Changing a minibinder against a RelE/ParE family toxin

The target was a type II toxin-antitoxin system RelE/ParE family toxin from Comamonadaceae: MTGPRKVVILQSAKSDYRRIKNDVTQKFGAETWLEINQEWKVKLNKLAVNPELGSNISELDGTGWTGFKRYQHKNAYVVYLSTDALLTVYMFIPSMRDFRRHLMDRLLAA

The starting binder was this 65-residue miniprotein: QEIEKISGDDYVADFVNGYIIVLRWDPDDDDGDPYFVSAPTSEVPGFDSMTDAEKKALVERLLAQ

Backbone model:
């Protein structure tokens, strides 16, 4: 590994993140969101250096959607792919007991 | 305690594996891409002795590039 990967955030993930921002701000206030927003940037920076910090997504086994990992922080999972040069963020999925359903709904809607 | 988190309005800098890593991203800007820059700490004289204020100034200079 020769250096940190560039973080790329896809439009679908930007939309997910904005929904999470609005929900947290409405329920817990702007100060809480500022803290969570900073923490997510910290986590994305760490994943850009070491994408193995996330976990394989067993729900995608046998689906052709290969190489995806997830990482949970507080209220959401980030779902991403990495190469040697890029950390590409595909979606943020709110922390819910039915991760598989939300992931598959998003993949089918794409 | 991680001294490696420095932040501003829309960015966070981390100090990981000998790198300064800065991610600037405004989530309200749908058309804006995240801005990412990194630099090795080995190229920064006196890095280990910098105060948080000095590290923040360094990070903001990196963002200005």
């Amino acid at each position: 590994m020769t250096g940190p990967r560039k973080v790329v955030i896809l439009q679908s993930a930007k939309s997910d993140y904005r929904r999470i921002k609005n929900d947290v701000t409405q329920k817990f206030g702007a100060e809480t969101w500022l803290e969570i927003n900073q923490e997510w940037k910290v986590k994305l920076n760490k994943l850009a250096v070491n994408p193995e910090l996330g976990s394989n997504i067993s729900e995608l086994d046998g689906t052709g959607w290969t190489g995806f990992k997830r990482y949970q922080h507080k209220n959401a999972y980030v779902v991403y792919l990495s190469t040697d040069a890029l950390l590409t963020v595909y979606m943020f999925i709110p922390s819910m007991r039915d991760f598989r359903r939300h992931l598959m709904d998003r993949l089918l809607a794409a | 305690q991680e001294i490696e988190k420095i932040s501003g309005d829309d960015y966070v800098a981390d100090f990981v594996n000998g790198y300064i890593i800065v991610l600037r991203w405004d989530p309200d800007d749908d058309d804006g891409d995240p801005y990412f820059v990194s630099a090795p700490t080995s190229e920064v004289p006196g890095f280990d002795s910098m105060t948080d204020a000095e590290k923040k100034a360094l990070v903001e200079r990196l963002l200005a590039q």

Every structure and binding effect here was computed, and none was measured.

We began with P27Y and D29N, and this binder was predicted to bind more loosely than the start. Both changes lay in a loop, one trading a rigid proline for an aromatic ring and the other removing a negative charge. Neither design settled into a reliable position on the target, so contacts could not explain the difference. The start remained the running best.

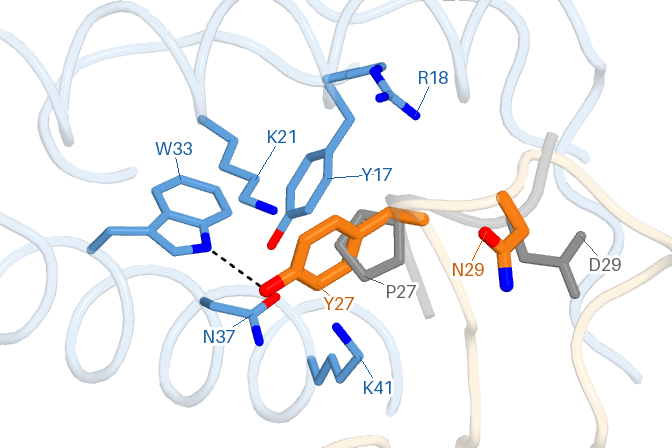
P27Y and D29N near target Tyr17, Arg18 and Lys21, with old side chains gray, new ones orange and target residues blue. The close-ups each come from a single predicted structure, whose polar contacts are dashed; the text goes by what most predictions agree on, which may be fewer bonds.

For D33Y with P34R, the computation gave weaker binding. These changes made the same loop bulkier and less acidic. Again there was no trustworthy placement from which to read a cause, and we kept the start.

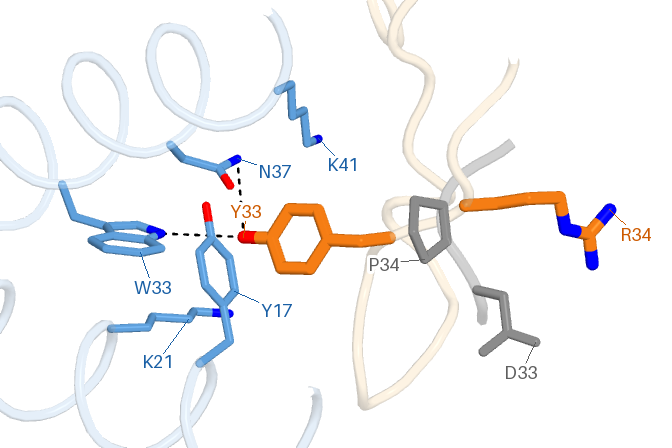
D33Y and P34R near target Tyr17, Lys21 and Trp33, with the old binder laid onto the new pose.

Carrying Y19W and P27V, the binder was greatly improved in predicted binding. It now took up a definite position. Its Trp19, in the third strand, lay against the target's Gly3 and Pro4. Its Val27 rested on the target's Lys14, Tyr17 and Arg18, and made a backbone hydrogen bond to Arg18.

A broad indole ring suits a proline surface, while valine can nestle against the carbon stems of long charged residues and frees the backbone from proline's ring. Either change might have driven the gain. Both went into the new running best.

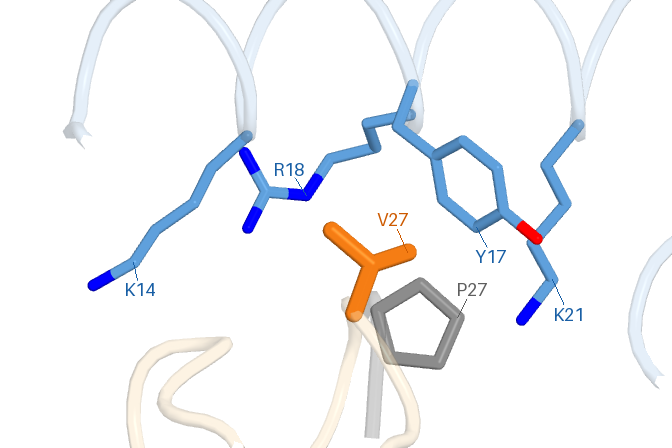
P27V with target Lys14, Tyr17, Arg18 and Lys21.

P34T and F36L together were expected to lower affinity. The binder's Pro34 had covered the target's Val7 and Ile9, whereas threonine reached only Ile9. In the fourth strand, Phe36 had stretched along target Pro4, Arg5, Lys6 and Val7, whereas leucine met only Pro4 and Lys6. Both thus let go of Val7, and thinner coverage of this target strand plausibly cost binding. We kept neither.

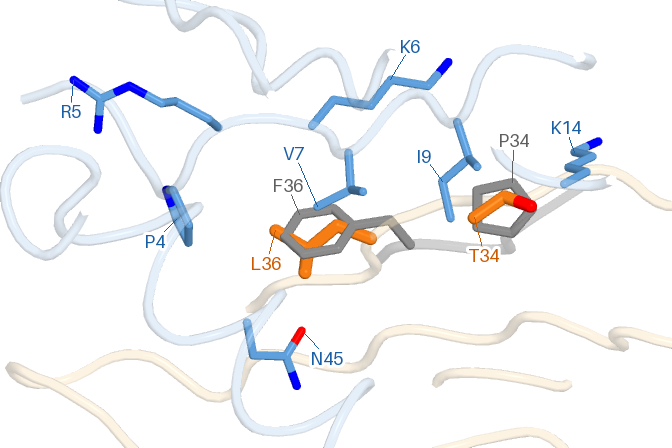
F36L and P34T with target Pro4, Arg5, Lys6, Val7 and Ile9.

Taken on its own, D28E appeared to disfavor binding in the model. The binder's loop residue Asp28 had formed salt bridges with the target's Arg18 and Lys21. Glutamate lay against Lys21 and kept that bridge, but lost Arg18, and the binder's Trp25 slipped off target Lys41 and Leu44. The charge was the same, so the extra length probably fitted this loop less well. Aspartate stayed.

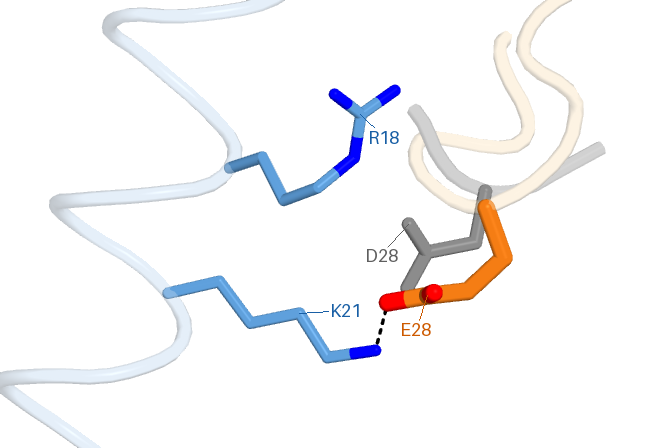
D28E with target Arg18 and Lys21.

With D28E and S38D, the binder was predicted to bind far more loosely, and its placement became uncertain. Its Ser38, in the fourth strand, had only grazed the target's Pro4. Since glutamate alone had done less harm, a new charge beside that nonpolar ring may have added to the damage. Both changes were dropped.

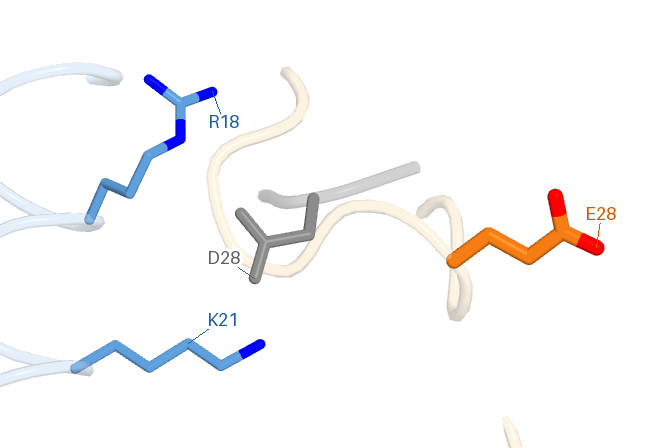
D28E with target Arg18 and Lys21, the variant laid onto the earlier design's pose.

Computed binding for K5M with L23N was much weaker. In the binder's first strand, methionine touched the target's Val42 just as lysine had. In the third, Leu23 had sat among target Val7, Lys41 and Leu44. Asparagine instead made hydrogen bonds to Asn45 and the backbone of Lys41, giving up Val7 and Leu44. The likelier culprit was therefore L23N, with polar bonds failing to repay lost hydrophobic packing, though it was not tested alone. The running best stood.

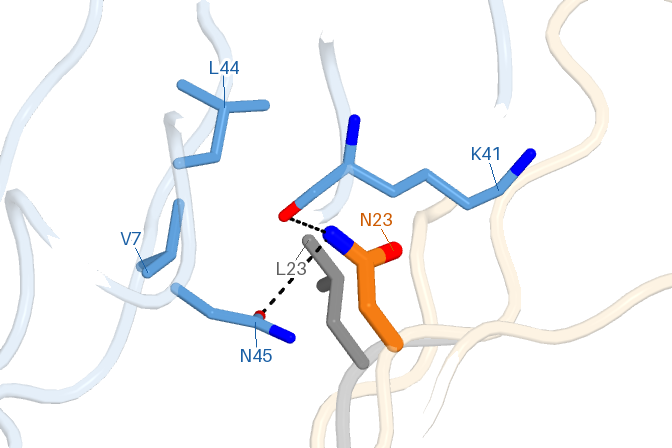
L23N with target Val7, Lys41, Leu44 and Asn45.

Carrying N17I, the binder was impaired in predicted binding. Its Asn17, in a loop, had brushed the target's Met1 and Val49, and isoleucine found no lasting partner. Backbone hydrogen bonds from binder Gly8 to target Gln38 and from binder Val12 to target Asn45 also disappeared. Asparagine tolerates turn shapes that branched residues resist, so the loop may have been strained. We kept it.

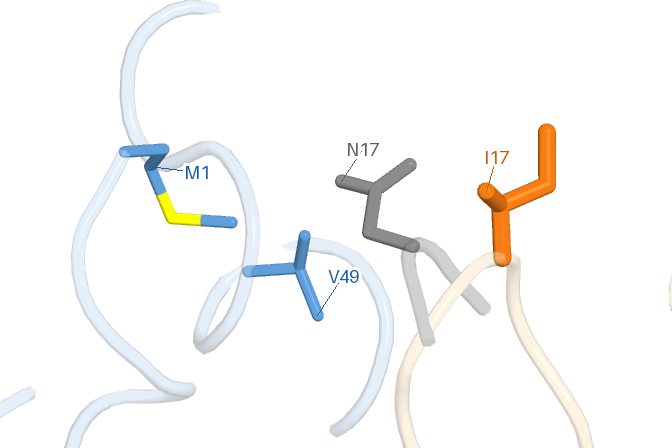
N17I with target Met1 and Val49.

D9H and V16F were expected to leave affinity about intact. The binder's loop residue 9 exchanged a glancing touch on target Gln38 for one on Leu34. In the second strand, Phe16 leaned on target Val49, which valine had scarcely reached, but binder Val12 lost its backbone bond to target Asn45. Gains and losses may have cancelled, and neither change was adopted.

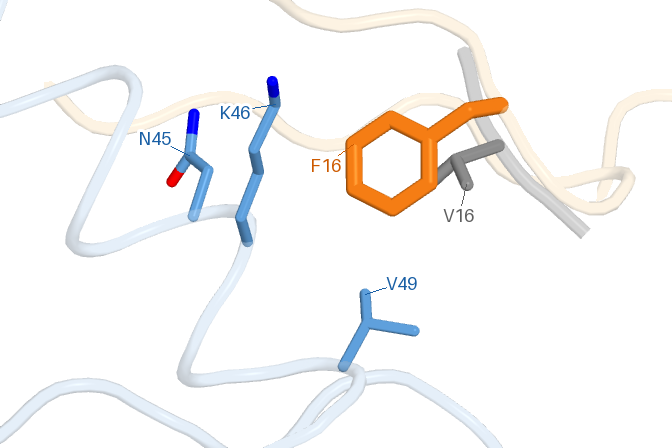
V16F with target Asn45, Lys46 and Val49.

Taken together, V12R and W25D appeared to disfavor binding strongly in the model, leaving no dependable pose. The binder's Val12, in the second strand, had fitted against target Gln38, Lys41 and Val42. Its Trp25, in the third, had spanned target Ile9, Tyr17, Lys41, Leu44 and Phe92. Charged side chains are costly to bury on such largely nonpolar surfaces, and aspartate could hardly fill a tryptophan's space. Either might have been enough, and both were discarded.

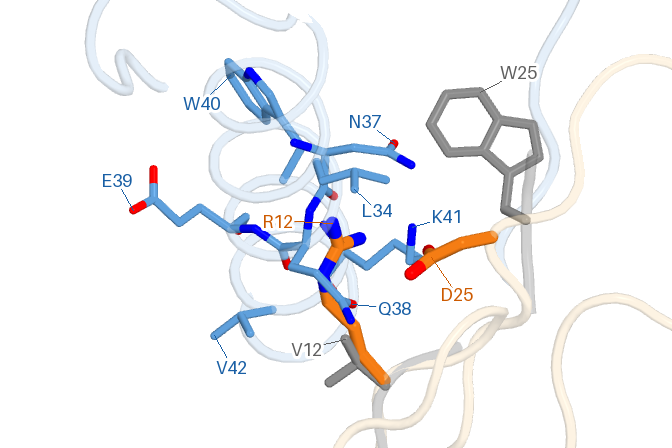
W25D and V12R near target Gln38, Lys41 and Val42, the variant laid onto the earlier design's pose.

With S7M and V12L, the binder was predicted to bind far more loosely, again without a reliable placement. Its Ser7, in the first strand, had only skimmed the target's Gln38, whereas Val12 had been closely engaged. Leucine is hydrophobic too, but longer and less inclined to form strands, so size and shape at position 12 may have mattered. The pair could not establish that, and we kept neither.

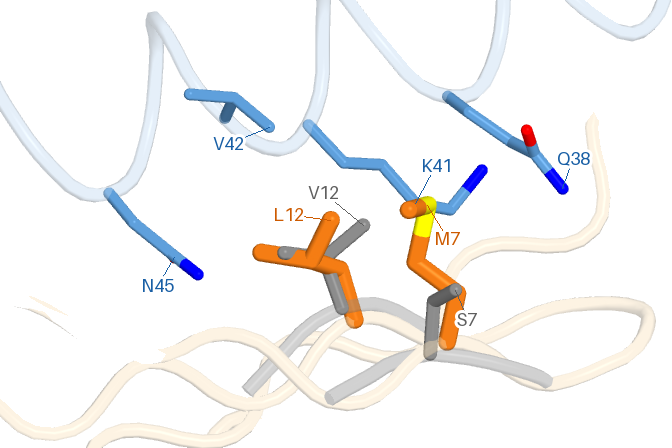
V12L and S7M with target Gln38, Lys41, Val42 and Asn45.

For I21V with A39V, the computation gave tighter binding. In the binder's third strand, Ile21 had touched the target's Pro4, and the smaller valine touched both Pro4 and Asn45. Residue 39, in the fourth strand, had no regular target contact before or after. Nearby, binder Phe36 gained target Ala48, and binder Ser38 closed onto target Pro4. Trimming position 21 may have let the sheet sit closer, or Val39 may have steadied its strand. The pair joined the running best.

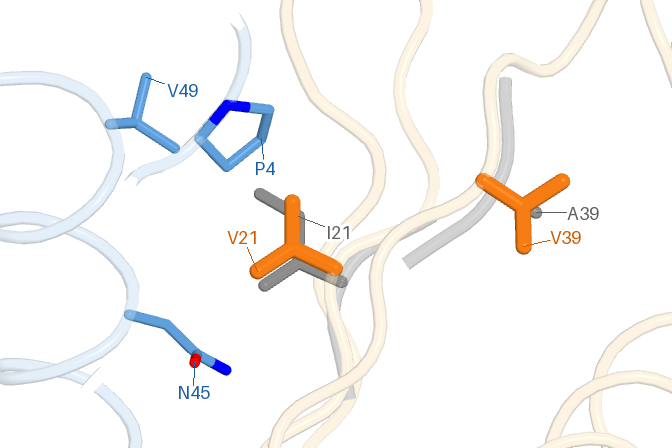
I21V and A39V with target Pro4, Asn45 and Val49.

Carrying D10H and Y11R, the binder was severely impaired in predicted binding, and its pose became unreliable. Its Asp10 and Tyr11, where a loop entered the second strand, had lightly touched the target's Lys41, with Tyr11 also grazing Gln38. Such faint contacts did not explain so large a loss. Repulsion from the lysine or a disturbed binder fold were possibilities. Neither change survived.

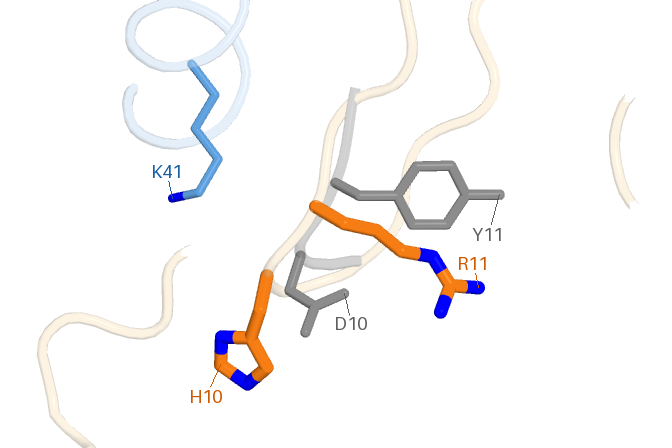
Y11R and D10H with target Lys41.

D14T and V21P were expected to lower affinity sharply. The binder's Asp14, in the second strand, had been hydrogen-bonded to the target's Asn45, while threonine touched Val49 instead. Pro21 kept target Pro4 but lost Asn45. The whole binder shifted, pulling its Val12 off target Lys41 and Val42. Proline lacks the backbone hydrogen that strands use for pairing, which made it the natural suspect. We set both aside.

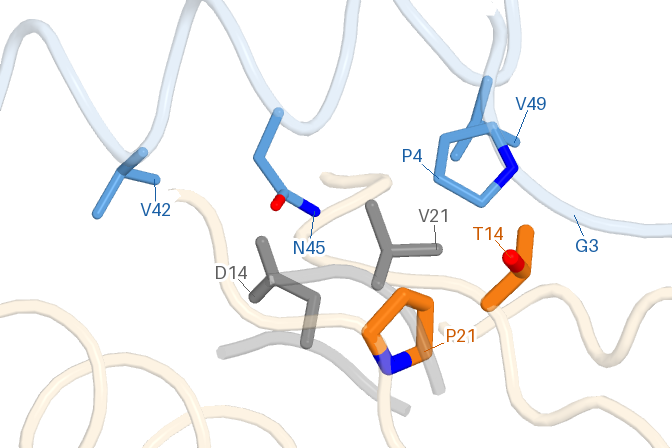
V21P and D14T with target Pro4, Val42, Asn45 and Val49.

Taken on its own, S7K appeared to favor binding in the model. Where the binder's serine had hardly reached the target's Gln38, lysine lay against it. No salt bridge appeared, so the benefit probably came from the longer carbon chain. This also hinted that V12L had been the greater problem in its pairing with S7M. Lys7 entered the running best.

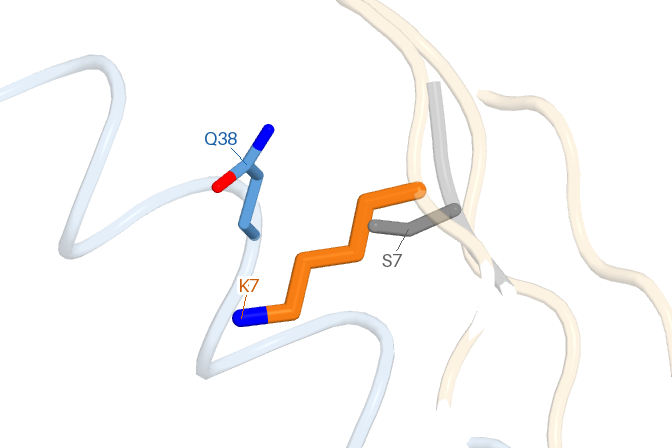
S7K with target Gln38.

With K7L and D14T, the binder was predicted to bind more tightly still. Its Leu7 kept the contact with target Gln38, suggesting that no charge was needed there. Thr14, a good strand former, stayed against target Asn45 without aspartate's hydrogen bond. Meanwhile binder Val21 gained a backbone bond to Asn45, and binder Ile3 met target Lys46.

The credit could not be divided, but threonine's presence here pointed further toward V21P as the cause of the earlier shift. Both changes were carried forward.

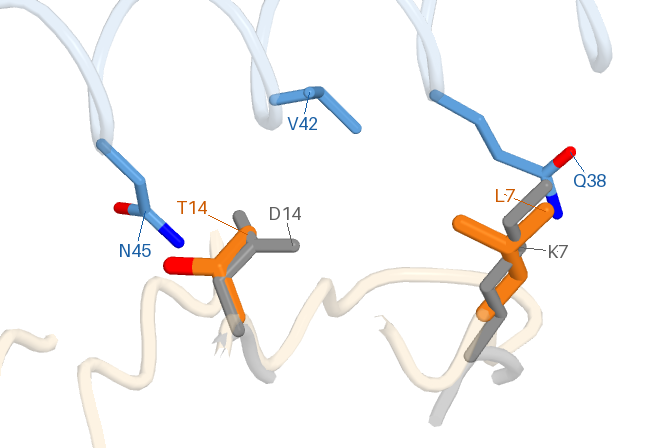
D14T and K7L with target Gln38, Val42 and Asn45.

Computed binding for D10T was essentially unaltered. Threonine in this binder loop only brushed the target's Lys41, as aspartate had. The negative charge thus seemed dispensable, and its removal alone was unlikely to explain the result for D10H with Y11R. The running best kept Asp10.

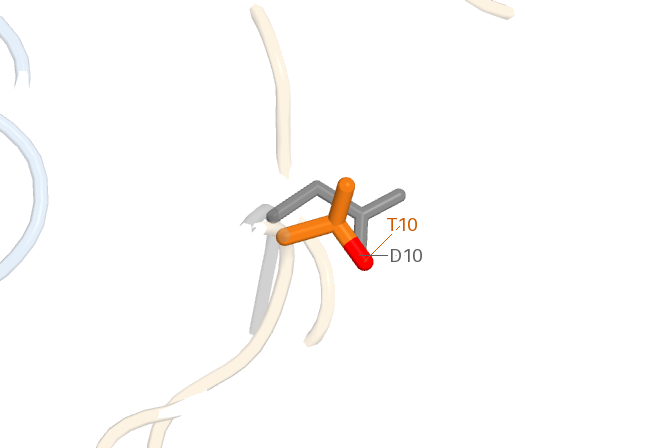
D10T, with no target residue close enough to be drawn.

Carrying D28E and D33V, the binder was greatly impaired in predicted binding. This time its Glu28 bridged both target Arg18 and Lys21, so a missing bridge could not be the whole story for glutamate. Valine gave up the salt bridge from binder Asp33 to target Lys14 and found no replacement. Binder Asp31 also lost its backbone bond to Lys14, and binder Trp25 again left target Leu44. Loosening the hold on Lys14 probably compounded the cost of glutamate, and both changes were rejected.

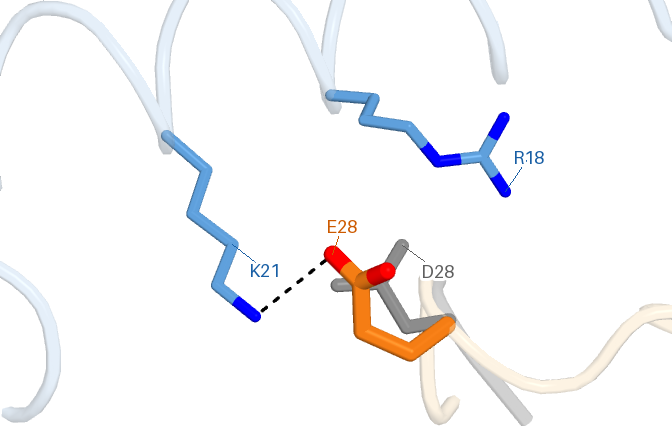
D28E with target Arg18 and Lys21.

The best design overall carried S7L, D14T, Y19W, I21V, P27V and A39V. It had a confidently modelled interface and was predicted to bind far better than the start: QEIEKILGDDYVATFVNGWIVVLRWDVDDDDGDPYFVSVPTSEVPGFDSMTDAEKKALVERLLAQ

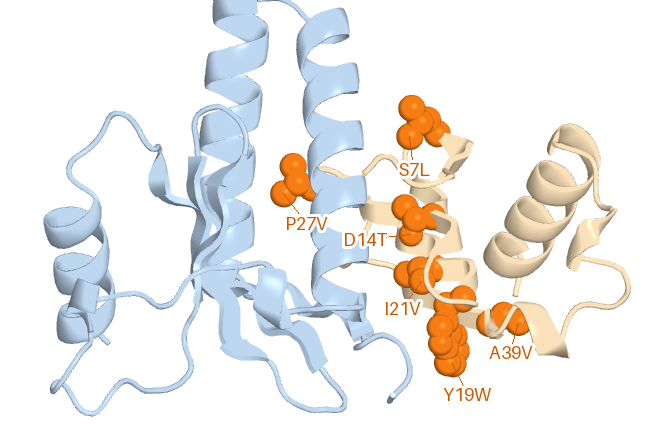
The whole final complex, with the target pale blue, the binder pale orange and side chains that differ from the start as orange spheres.

What, then, did this target want? The predictions favored binder strands with a well-fitted hydrophobic face. Trp25 and Leu23 covered the target patch around Val7, Ile9, Tyr17, Leu44 and Phe92, while Trp19, Phe36 and Pro34 followed the target from Gly3 to Ile9. Compact valines suited binder positions 12 and 21, each with a backbone bond to target Asn45, alongside Thr14. Position 7 preferred enough side chain to lie against target Gln38, as lysine and leucine did.

At the target's basic patch of Lys14, Arg18 and Lys21, the predictions favored an acidic binder loop, with Val27 for packing and aspartates at 28 and 33 for salt bridges. They argued against glutamate at binder position 28 and isoleucine at 17. With less certainty, because these changes came in pairs, they also argued against polar or charged residues at 23 and 25, larger ones at 12, a smaller one at 36, proline at 21, arginine at 11, aspartate at 38 and removing the charge at 33.